An arginine on a loop stood out at the binding site of Immunity protein 53 from Paenibacillus, offering both a positive charge and backbone hydrogen-bonding groups. Around it lay a hydrophobic stretch of strands, two loop tryptophans and a helical glutamate. Every structure and binding effect described here was computed, and none was measured.

Target sequence: MGTDIHCFVEQKMYRYAGLDDTGIWISIDKWTKSSWAILYSERNEEAPWVVEREDMIFKDRNYNLFAILANIRNSDQMPFISEPRGLPDDVSPEIRLQMKYGDYHSTTWFTAKELLEYNWDQVFEFEDETMDGKVFIDTVNYMECSRAFLDVVKRLVARENPSNMRLIITFDS

Starting binder, a 77-residue minibinder: MEVPVEAIFNIASFINYEEYREFVIDHLVSLLKEKVPDKSEEELKEIVKKGLKEVYEEIDPEKSRLYEGTITLNVDN

Co-folded model of the target and the binder:
Amino acid sequence: MGTDIHCFVEQKMYRYAGLDDTGIWISIDKWTKSSWAILYSERNEEAPWVVEREDMIFKDRNYNLFAILANIRNSDQMPFISEPRGLPDDVSPEIRLQMKYGDYHSTTWFTAKELLEYNWDQVFEFEDETMDGKVFIDTVNYMECSRAFLDVVKRLVARENPSNMRLIITFDS
Amino acid sequence: MEVPVEAIFNIASFINYEEYREFVIDHLVSLLKEKVPDKSEEELKEIVKKGLKEVYEEIDPEKSRLYEGTITLNVDN
């Protein structure tokens, strides 16, 4: 019934030090051998590397955040960053593989720079109703509902230039 | 002589994807070249490969995903 966010993180690596002429995105997530390793052994296959749900850099069930990031469950039409962008063509190979086999939807991505430059000081107002029909104004404070997520983003930019840190974000049902 | 270089790479991708592996090796060679400019690229590549082999001996493949640290490379031994 609930939708969960799945976040992966990438850092950009350049082939030649001191030159910004090429680069690839590398996953810096915690990849482990799948807990189903015995099944793969029985098929003469190596167990795949996966990021288990508990190892993801961000875990939350926060529908206001999902609406703000990618227009997910956004019936109140709150301002949002973008429609889902899909999986980037240059995504790291291990994330690409995990996305093939998951039950995911609405995949998107942002650089840490984009996330930090977005106006999180917004307050969205909407009309709501009490059980007895009284109309009142309620609000969504973007910073308050997104603080935990933005704290993760801030930790990423302590590692590297914000343009060189990227989140791959997807949702399940 | 021991020369430190900083490295970051995904261990699973390094093991499984030749293009990724060559990218990481070329990056480390470029860092080493800056510190030891008199060595040929071929010599530096062999030094880097030897250093990476020593890193592999330290890695628990059941527990480690991301290598992030300083690799100490032995030049001219």

The binder's second helix ran alongside target residues Met13 to Ala17, with binder Asp26 and His27 engaging target Arg15. Binder Asn10 and Ser13 hydrogen-bonded to target Glu94, and binder Glu68 formed a salt bridge with target Arg159. All swaps were made in the binder, each variant being built on and compared with the current lead, initially the starting design.

The first variant combined Leu31Lys, in the second helix, with Arg65Pro, in a loop. Leu31 had grazed target Ala17, and Arg65 had rested against target Lys30 and Trp31. In this variant, the predicted interaction was greatly strengthened, and it became the current lead. Lys31 remained peripheral, while Pro65 packed against target Trp31 and Trp49. Binder Tyr20 gained target Pro93, and binder Ala12 loosened from target Trp49. Proline stiffens loops and sits well against aromatic rings, which may have helped, although the two swaps were not separated.

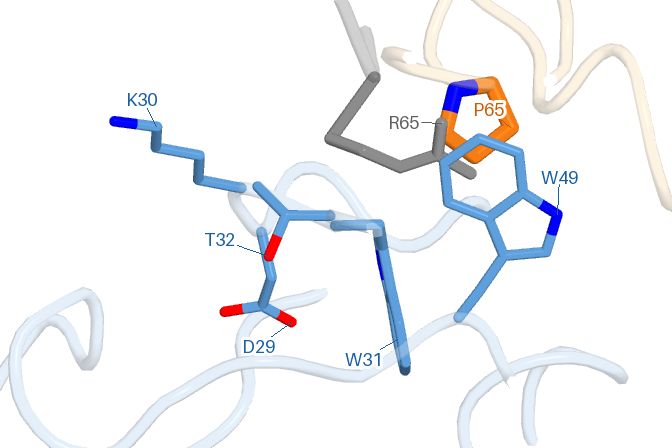
Arg65Pro near target Lys30, Trp31 and Trp49, with the old side chain gray, the new one orange and target residues blue. Throughout, dashed lines are the polar contacts of just the one model drawn; the text goes by what most predictions agree on, which may be fewer bonds.

Ile8Thr, in the first strand, was paired with Ala12Leu, in the first helix. Ile8 had packed against target Ile28, and Ala12 had brushed target Trp49. With these swaps, predicted binding weakened sharply. Thr8 made only glancing contacts. Leu12 reached target Trp49 and Glu94, but binder Asn10 lost target Glu94 and binder Tyr20 lost target Pro93. Threonine probably suited the hydrophobic strands poorly, and leucine may have displaced its neighbors.

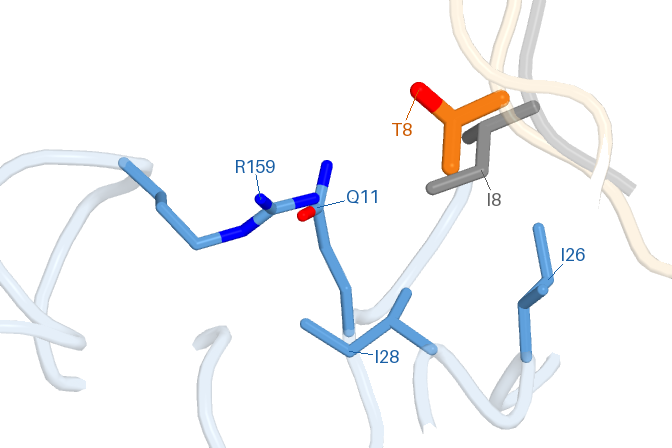
Ile8Thr near target Ile26, Ile28 and Arg159.

Ile8Thr was next combined with Tyr20Met, in the second helix, where the tyrosine had covered target Ile24, Ile26 and Pro93. For the binder carrying both, predicted association was strongly disfavored relative to the current lead. No reliable pose emerged. Losing an isoleucine and a broad ring together plausibly removed too much hydrophobic packing.

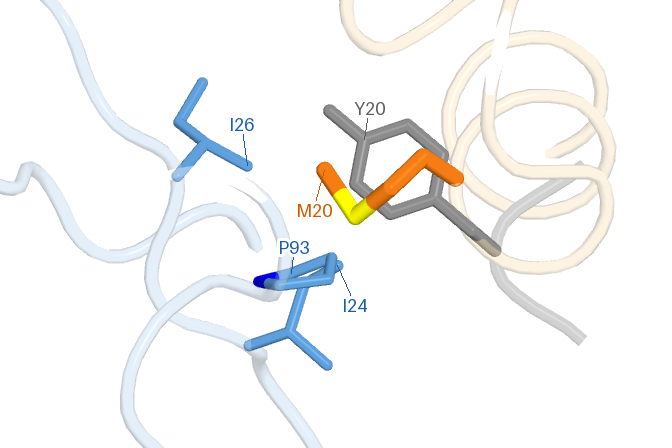
Tyr20Met near target Ile24, Ile26 and Pro93.

Lys31Glu and Glu34Lys exchanged two charges on the second helix, both of which had skimmed target Ala17. Introduced together, they were a major setback for predicted binding. The complex could not be modelled with confidence, a result that such slight original contacts did not explain.

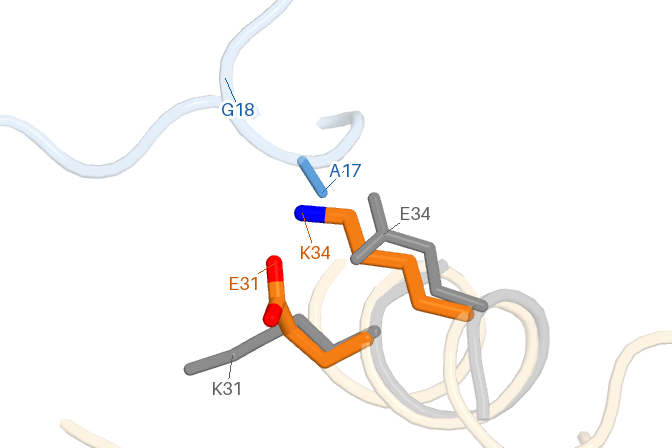
Lys31Glu and Glu34Lys near target Ala17 and Gly18, overlaid on the earlier design's pose.

Asp26Gly and Pro65Arg replaced the salt-bridge partner of target Arg15 and the ring lying against target Trp31 and Trp49. The computed interface was much poorer than that of the current lead, and the binder's placement was uncertain. Glycine cannot form the salt bridge and tends to destabilize helices, while arginine presumably loosened the loop, so either could have contributed.

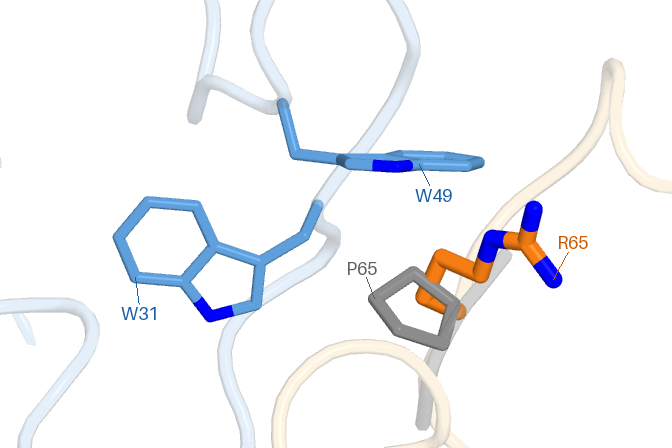
Pro65Arg near target Trp31 and Trp49.

Asn10Asp altered a first-strand residue packed against target Glu94, and Lys63Tyr a loop residue at the edge of target Trp49. If both were made, the prediction indicated, the binder would bind far worse. No dependable pose was found. Repulsion between the new aspartate and target Glu94 was a plausible cause, though the tyrosine's part remained unknown.

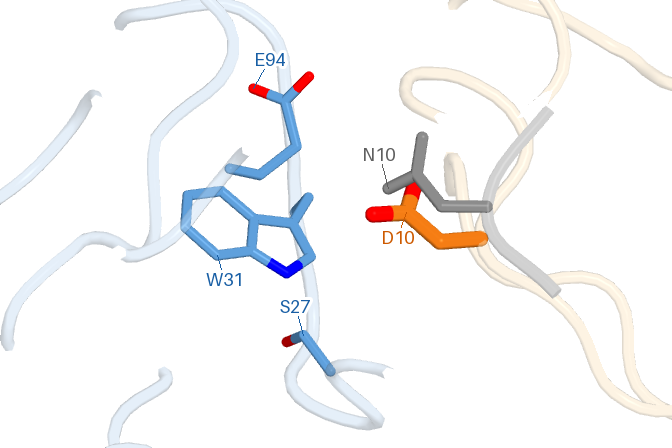
Asn10Asp near target Ser27, Trp31 and Glu94.

Pro61Lys changed a loop residue that had lightly met target Trp49, and Leu66Ala a second-strand residue packed against target Ile28. In this variant, the predicted interaction was severely weakened, leaving no well-defined complex. Alanine was probably too short to replace leucine's hydrophobic contact, and removing the proline may have relaxed the loop.

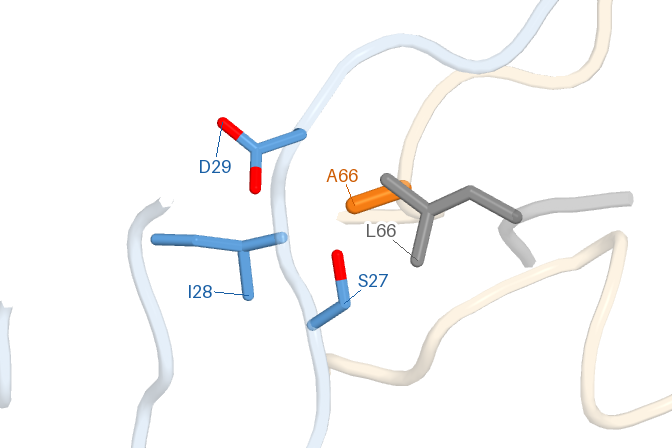
Leu66Ala near target Ser27, Ile28 and Asp29.

Lys31Glu was then paired with Ser64Ala. The lysine had grazed target Ala17, and the loop serine target Trp31 and Trp49. With this pair, predicted binding fell steeply. Glu31 had no stable contact, and Ala64 only brushed target Trp31. Binder Ala12 regained target Trp49, while binder Tyr20 lost target Pro93. These small shifts did not readily account for so large a loss.

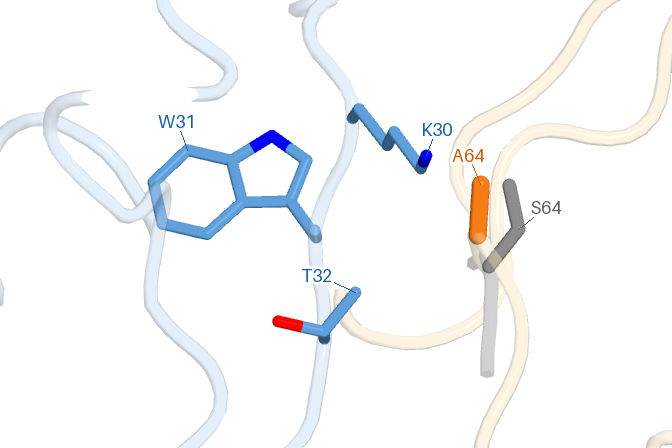
Ser64Ala near target Lys30, Trp31 and Thr32, with the old binder overlaid on the new pose.

Phe23Ser and Glu34Gln both lay in the second helix. Phe23 had packed broadly against target Met13, Tyr14, Arg15, Gly23 and Ile24, whereas Glu34 had skimmed target Ala17. For the binder carrying both, predicted association was favored over the current lead, which it replaced. Ser23 kept only target Ile24, and Gln34 stayed peripheral. However, binder Glu19 gained a salt bridge to target Arg15, and binder Asp26 now packed against and hydrogen-bonded to target Tyr16. Removing the ring may have made room for these interactions, although a contribution from Gln34 could not be excluded.

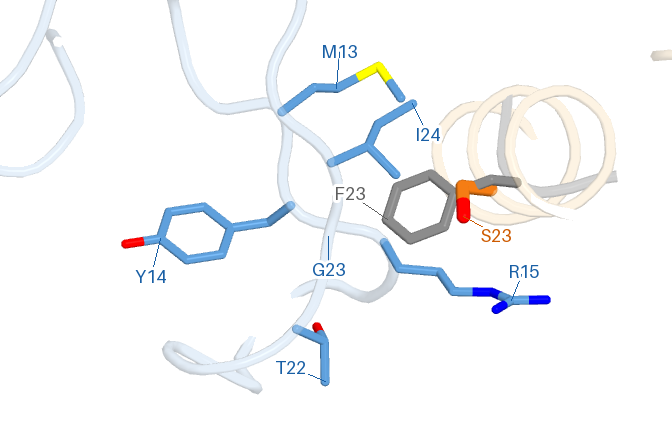
Phe23Ser near target Met13, Tyr14, Arg15 and Ile24.

Phe9Leu changed a first-strand residue that had brushed target Ile26, and Tyr17Arg a loop residue packed against target Pro93. Together they set predicted binding back considerably. The pose shifted and Leu9 held no stable contact. Arg17 met target Trp31 and Trp49 and paired with target Glu94, while binder Glu6 paired with target Arg159. Binder Asn10, Glu19 and Tyr20 lost target Glu94, Arg15 and Pro93, respectively. The new salt bridges apparently did not compensate for the disrupted arrangement.

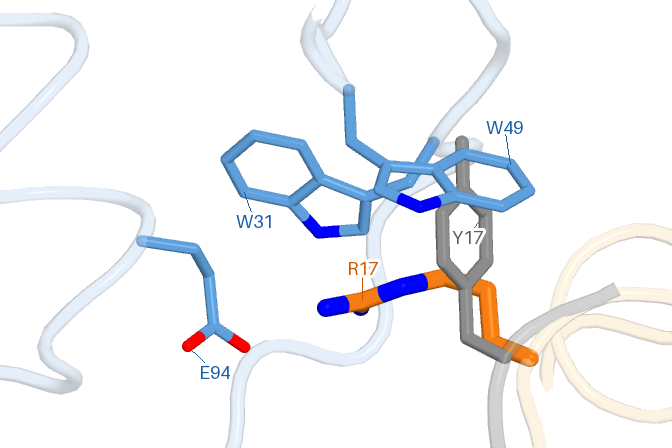
Tyr17Arg near target Trp31, Trp49 and Glu94, with the old binder overlaid on the new pose.

Ile8Thr was combined with Lys31Glu. In the current lead, Ile8 lightly touched target Met13, Ile26, Ile28 and Arg159, and Lys31 had no persistent contact. The computed interface was far inferior, and no credible pose was obtained. Both swaps had appeared in earlier losses, but the direct contacts offered little explanation.

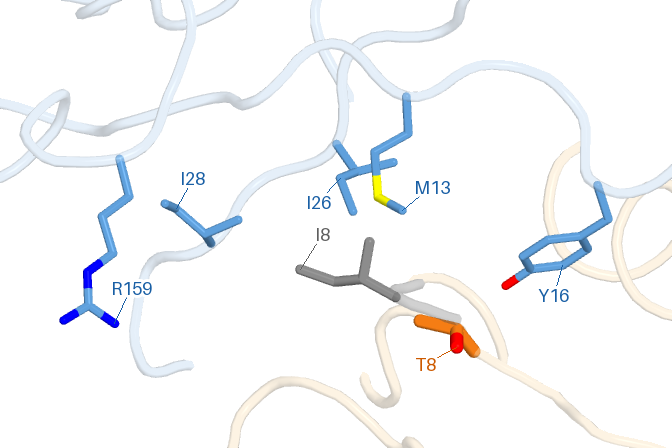
Ile8Thr near target Met13, Ile26, Ile28 and Arg159.

Ile8Thr was also paired with Ser23Phe, replacing the lightly engaged isoleucine and the serine beside target Ile24. With both in place, the binder was expected to bind much worse. Thr8 grazed only target Met13 and Ile26. Phe23 recovered its broad packing, and binder Ser64 hydrogen-bonded to the backbone of target Trp31. Yet binder Glu19 lost target Arg15 and binder Asp26 lost target Tyr16, suggesting that the ring competed with these contacts.

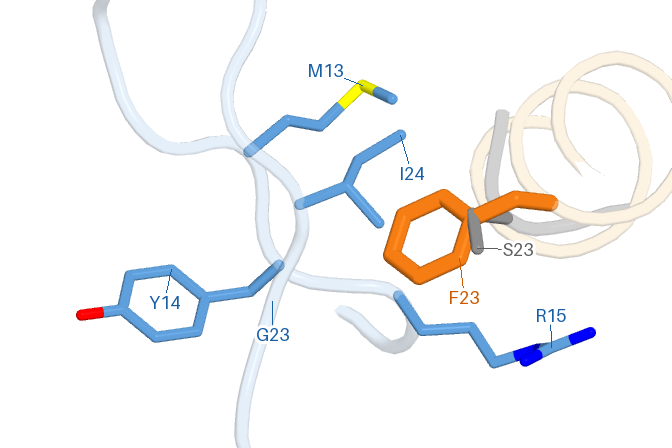
Ser23Phe near target Met13, Tyr14, Arg15 and Ile24.

Ser30Met replaced a second-helix residue hydrogen-bonded to the backbone of target Ala17, and Glu62Asp shortened a loop residue bordering target Trp49. In this variant, the predicted interaction was greatly weakened, and the pose was unresolved. Methionine lacks serine's hydroxyl and may have crowded the target loop, though it was not tested alone.

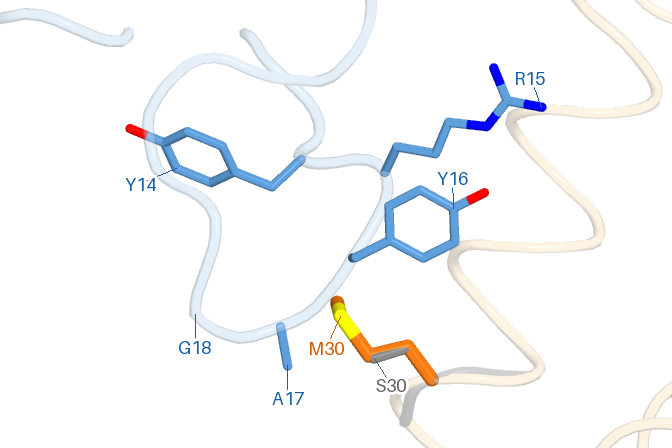
Ser30Met near target Tyr16, Ala17 and Gly18, overlaid on the earlier design's pose.

Ser23Phe was tried with Lys31Glu, changing the serine against target Ile24 and a lysine with no lasting contact. With these swaps, predicted binding dropped markedly. Phe23 packed against target Arg15, Gly23 and Ile24, and Glu31 grazed target Ala17. Binder Glu19 and Asp26 again lost target Arg15 and Tyr16, respectively, a likely part of the cost.

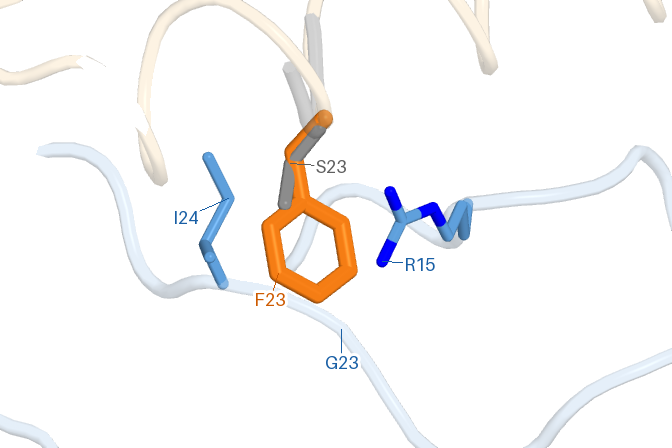
Ser23Phe near target Arg15, Gly23 and Ile24.

Ser23Phe, at the contact with target Ile24, was next joined by Leu73Phe, at a second-strand position that did not steadily touch the target. For this binder, predicted association was heavily disfavored. Phe73 remained unengaged and Phe23 packed widely, but the salt bridge from binder Glu19 and the hydrogen bond to target Tyr16 disappeared. This pointed toward position 23, although an effect of Phe73 on the fold remained possible.

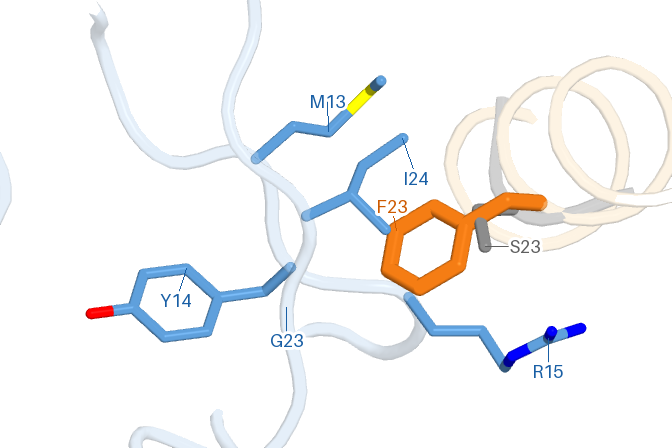
Ser23Phe beside target Met13, Tyr14, Arg15 and Gly23.

Ala12Leu and Ser23Phe enlarged two small residues, one brushing target Trp49 and the other packed against target Ile24. Introduced together, they were a large setback for predicted binding. Leu12 packed against target Trp49 and Phe23 spread over its former patch, while the same contacts of binder Glu19 and Asp26 were lost. Added hydrophobic bulk again seemed a poor exchange for polar pairing.

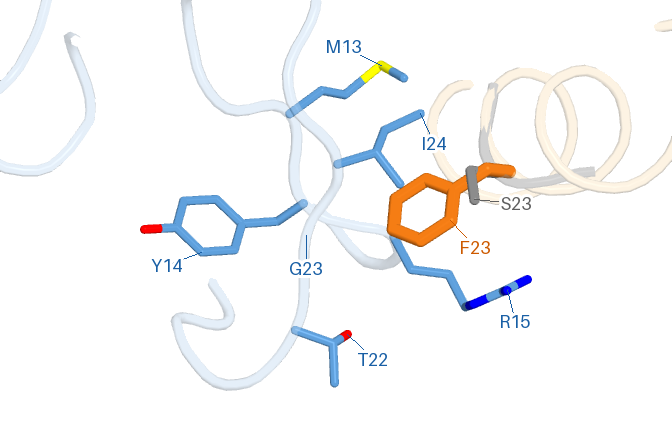
Ser23Phe near target Met13, Arg15, Thr22 and Ile24.

Tyr17Leu and Pro65Tyr altered loop residues that had rested on target Pro93 and on target Trp31 and Trp49, respectively. The computed interface was much worse than that of the current lead, with no trustworthy pose. Both swaps broke up a pairing of proline with aromatic rings, which may have mattered more than hydrophobicity alone.

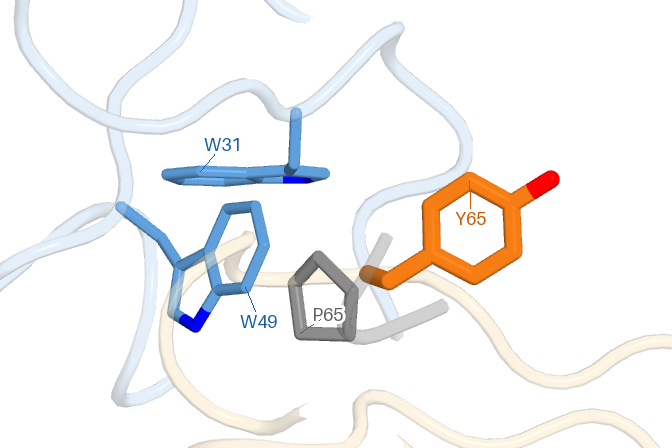
Pro65Tyr near target Trp31 and Trp49, overlaid on the earlier design's pose.

Tyr20Phe removed the hydroxyl from the ring covering target Ile24, Ile26 and Pro93, and Ser23Arg enlarged the residue beside target Ile24. If both were made, the binder was predicted to bind far worse. It could not be placed reliably. Arginine would bring bulk and like charge near target Arg15, a plausible penalty, but the hydroxyl's role was not isolated.

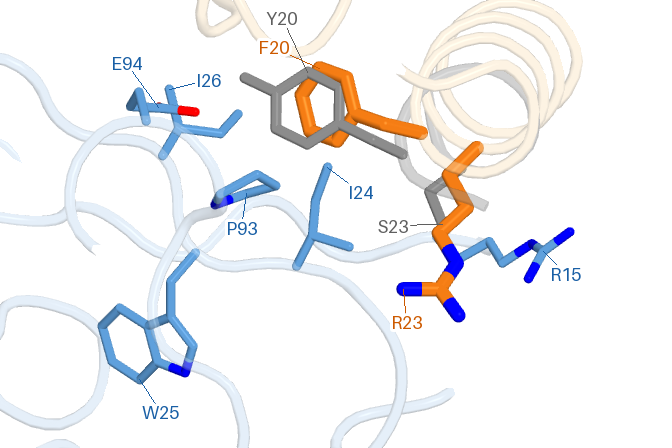
Tyr20Phe and Ser23Arg near target Arg15, Ile24, Ile26 and Pro93, overlaid on the earlier design's pose.

The best design overall carried Phe23Ser, Leu31Lys, Glu34Gln and Arg65Pro. Its interface was modelled with confidence, and its predicted binding far exceeded that of the starting design.

Final binder: MEVPVEAIFNIASFINYEEYRESVIDHLVSKLKQKVPDKSEEELKEIVKKGLKEVYEEIDPEKSPLYEGTITLNVDN

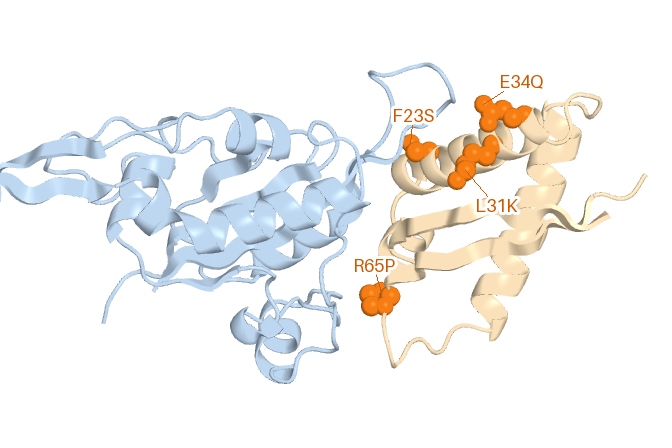
The final complex, with the target pale blue, the binder pale orange and side chains differing from the start as orange spheres.

For this target, the predictions favored a polar helix face along the arginine loop. Binder Glu19 and Asp26 supplied acids for target Arg15, Asp26 also bonded to target Tyr16, and binder His27 and Ser30 bonded to the loop's backbone, with a small residue at binder position 23. Hydrophobic packing came from binder Tyr17 and Tyr20 at target Pro93, and from binder Tyr20, Val24 and Leu66 on the target's strands, with Ile8 close by. Compact binder Pro65 suited target Trp31 and Trp49, neutral polar Asn10 and Ser13 met target Glu94, and acidic Glu68 paired with target Arg159.

The predictions disfavored variants with bulk at binder positions 12, 23 or 30, threonine at 8, an acid at 10 or 31, or replacements of Tyr17, Tyr20, Asp26, Pro65 or Leu66. Because every variant carried two swaps, these preferences remained inferences, best supported where a pattern recurred with different partners.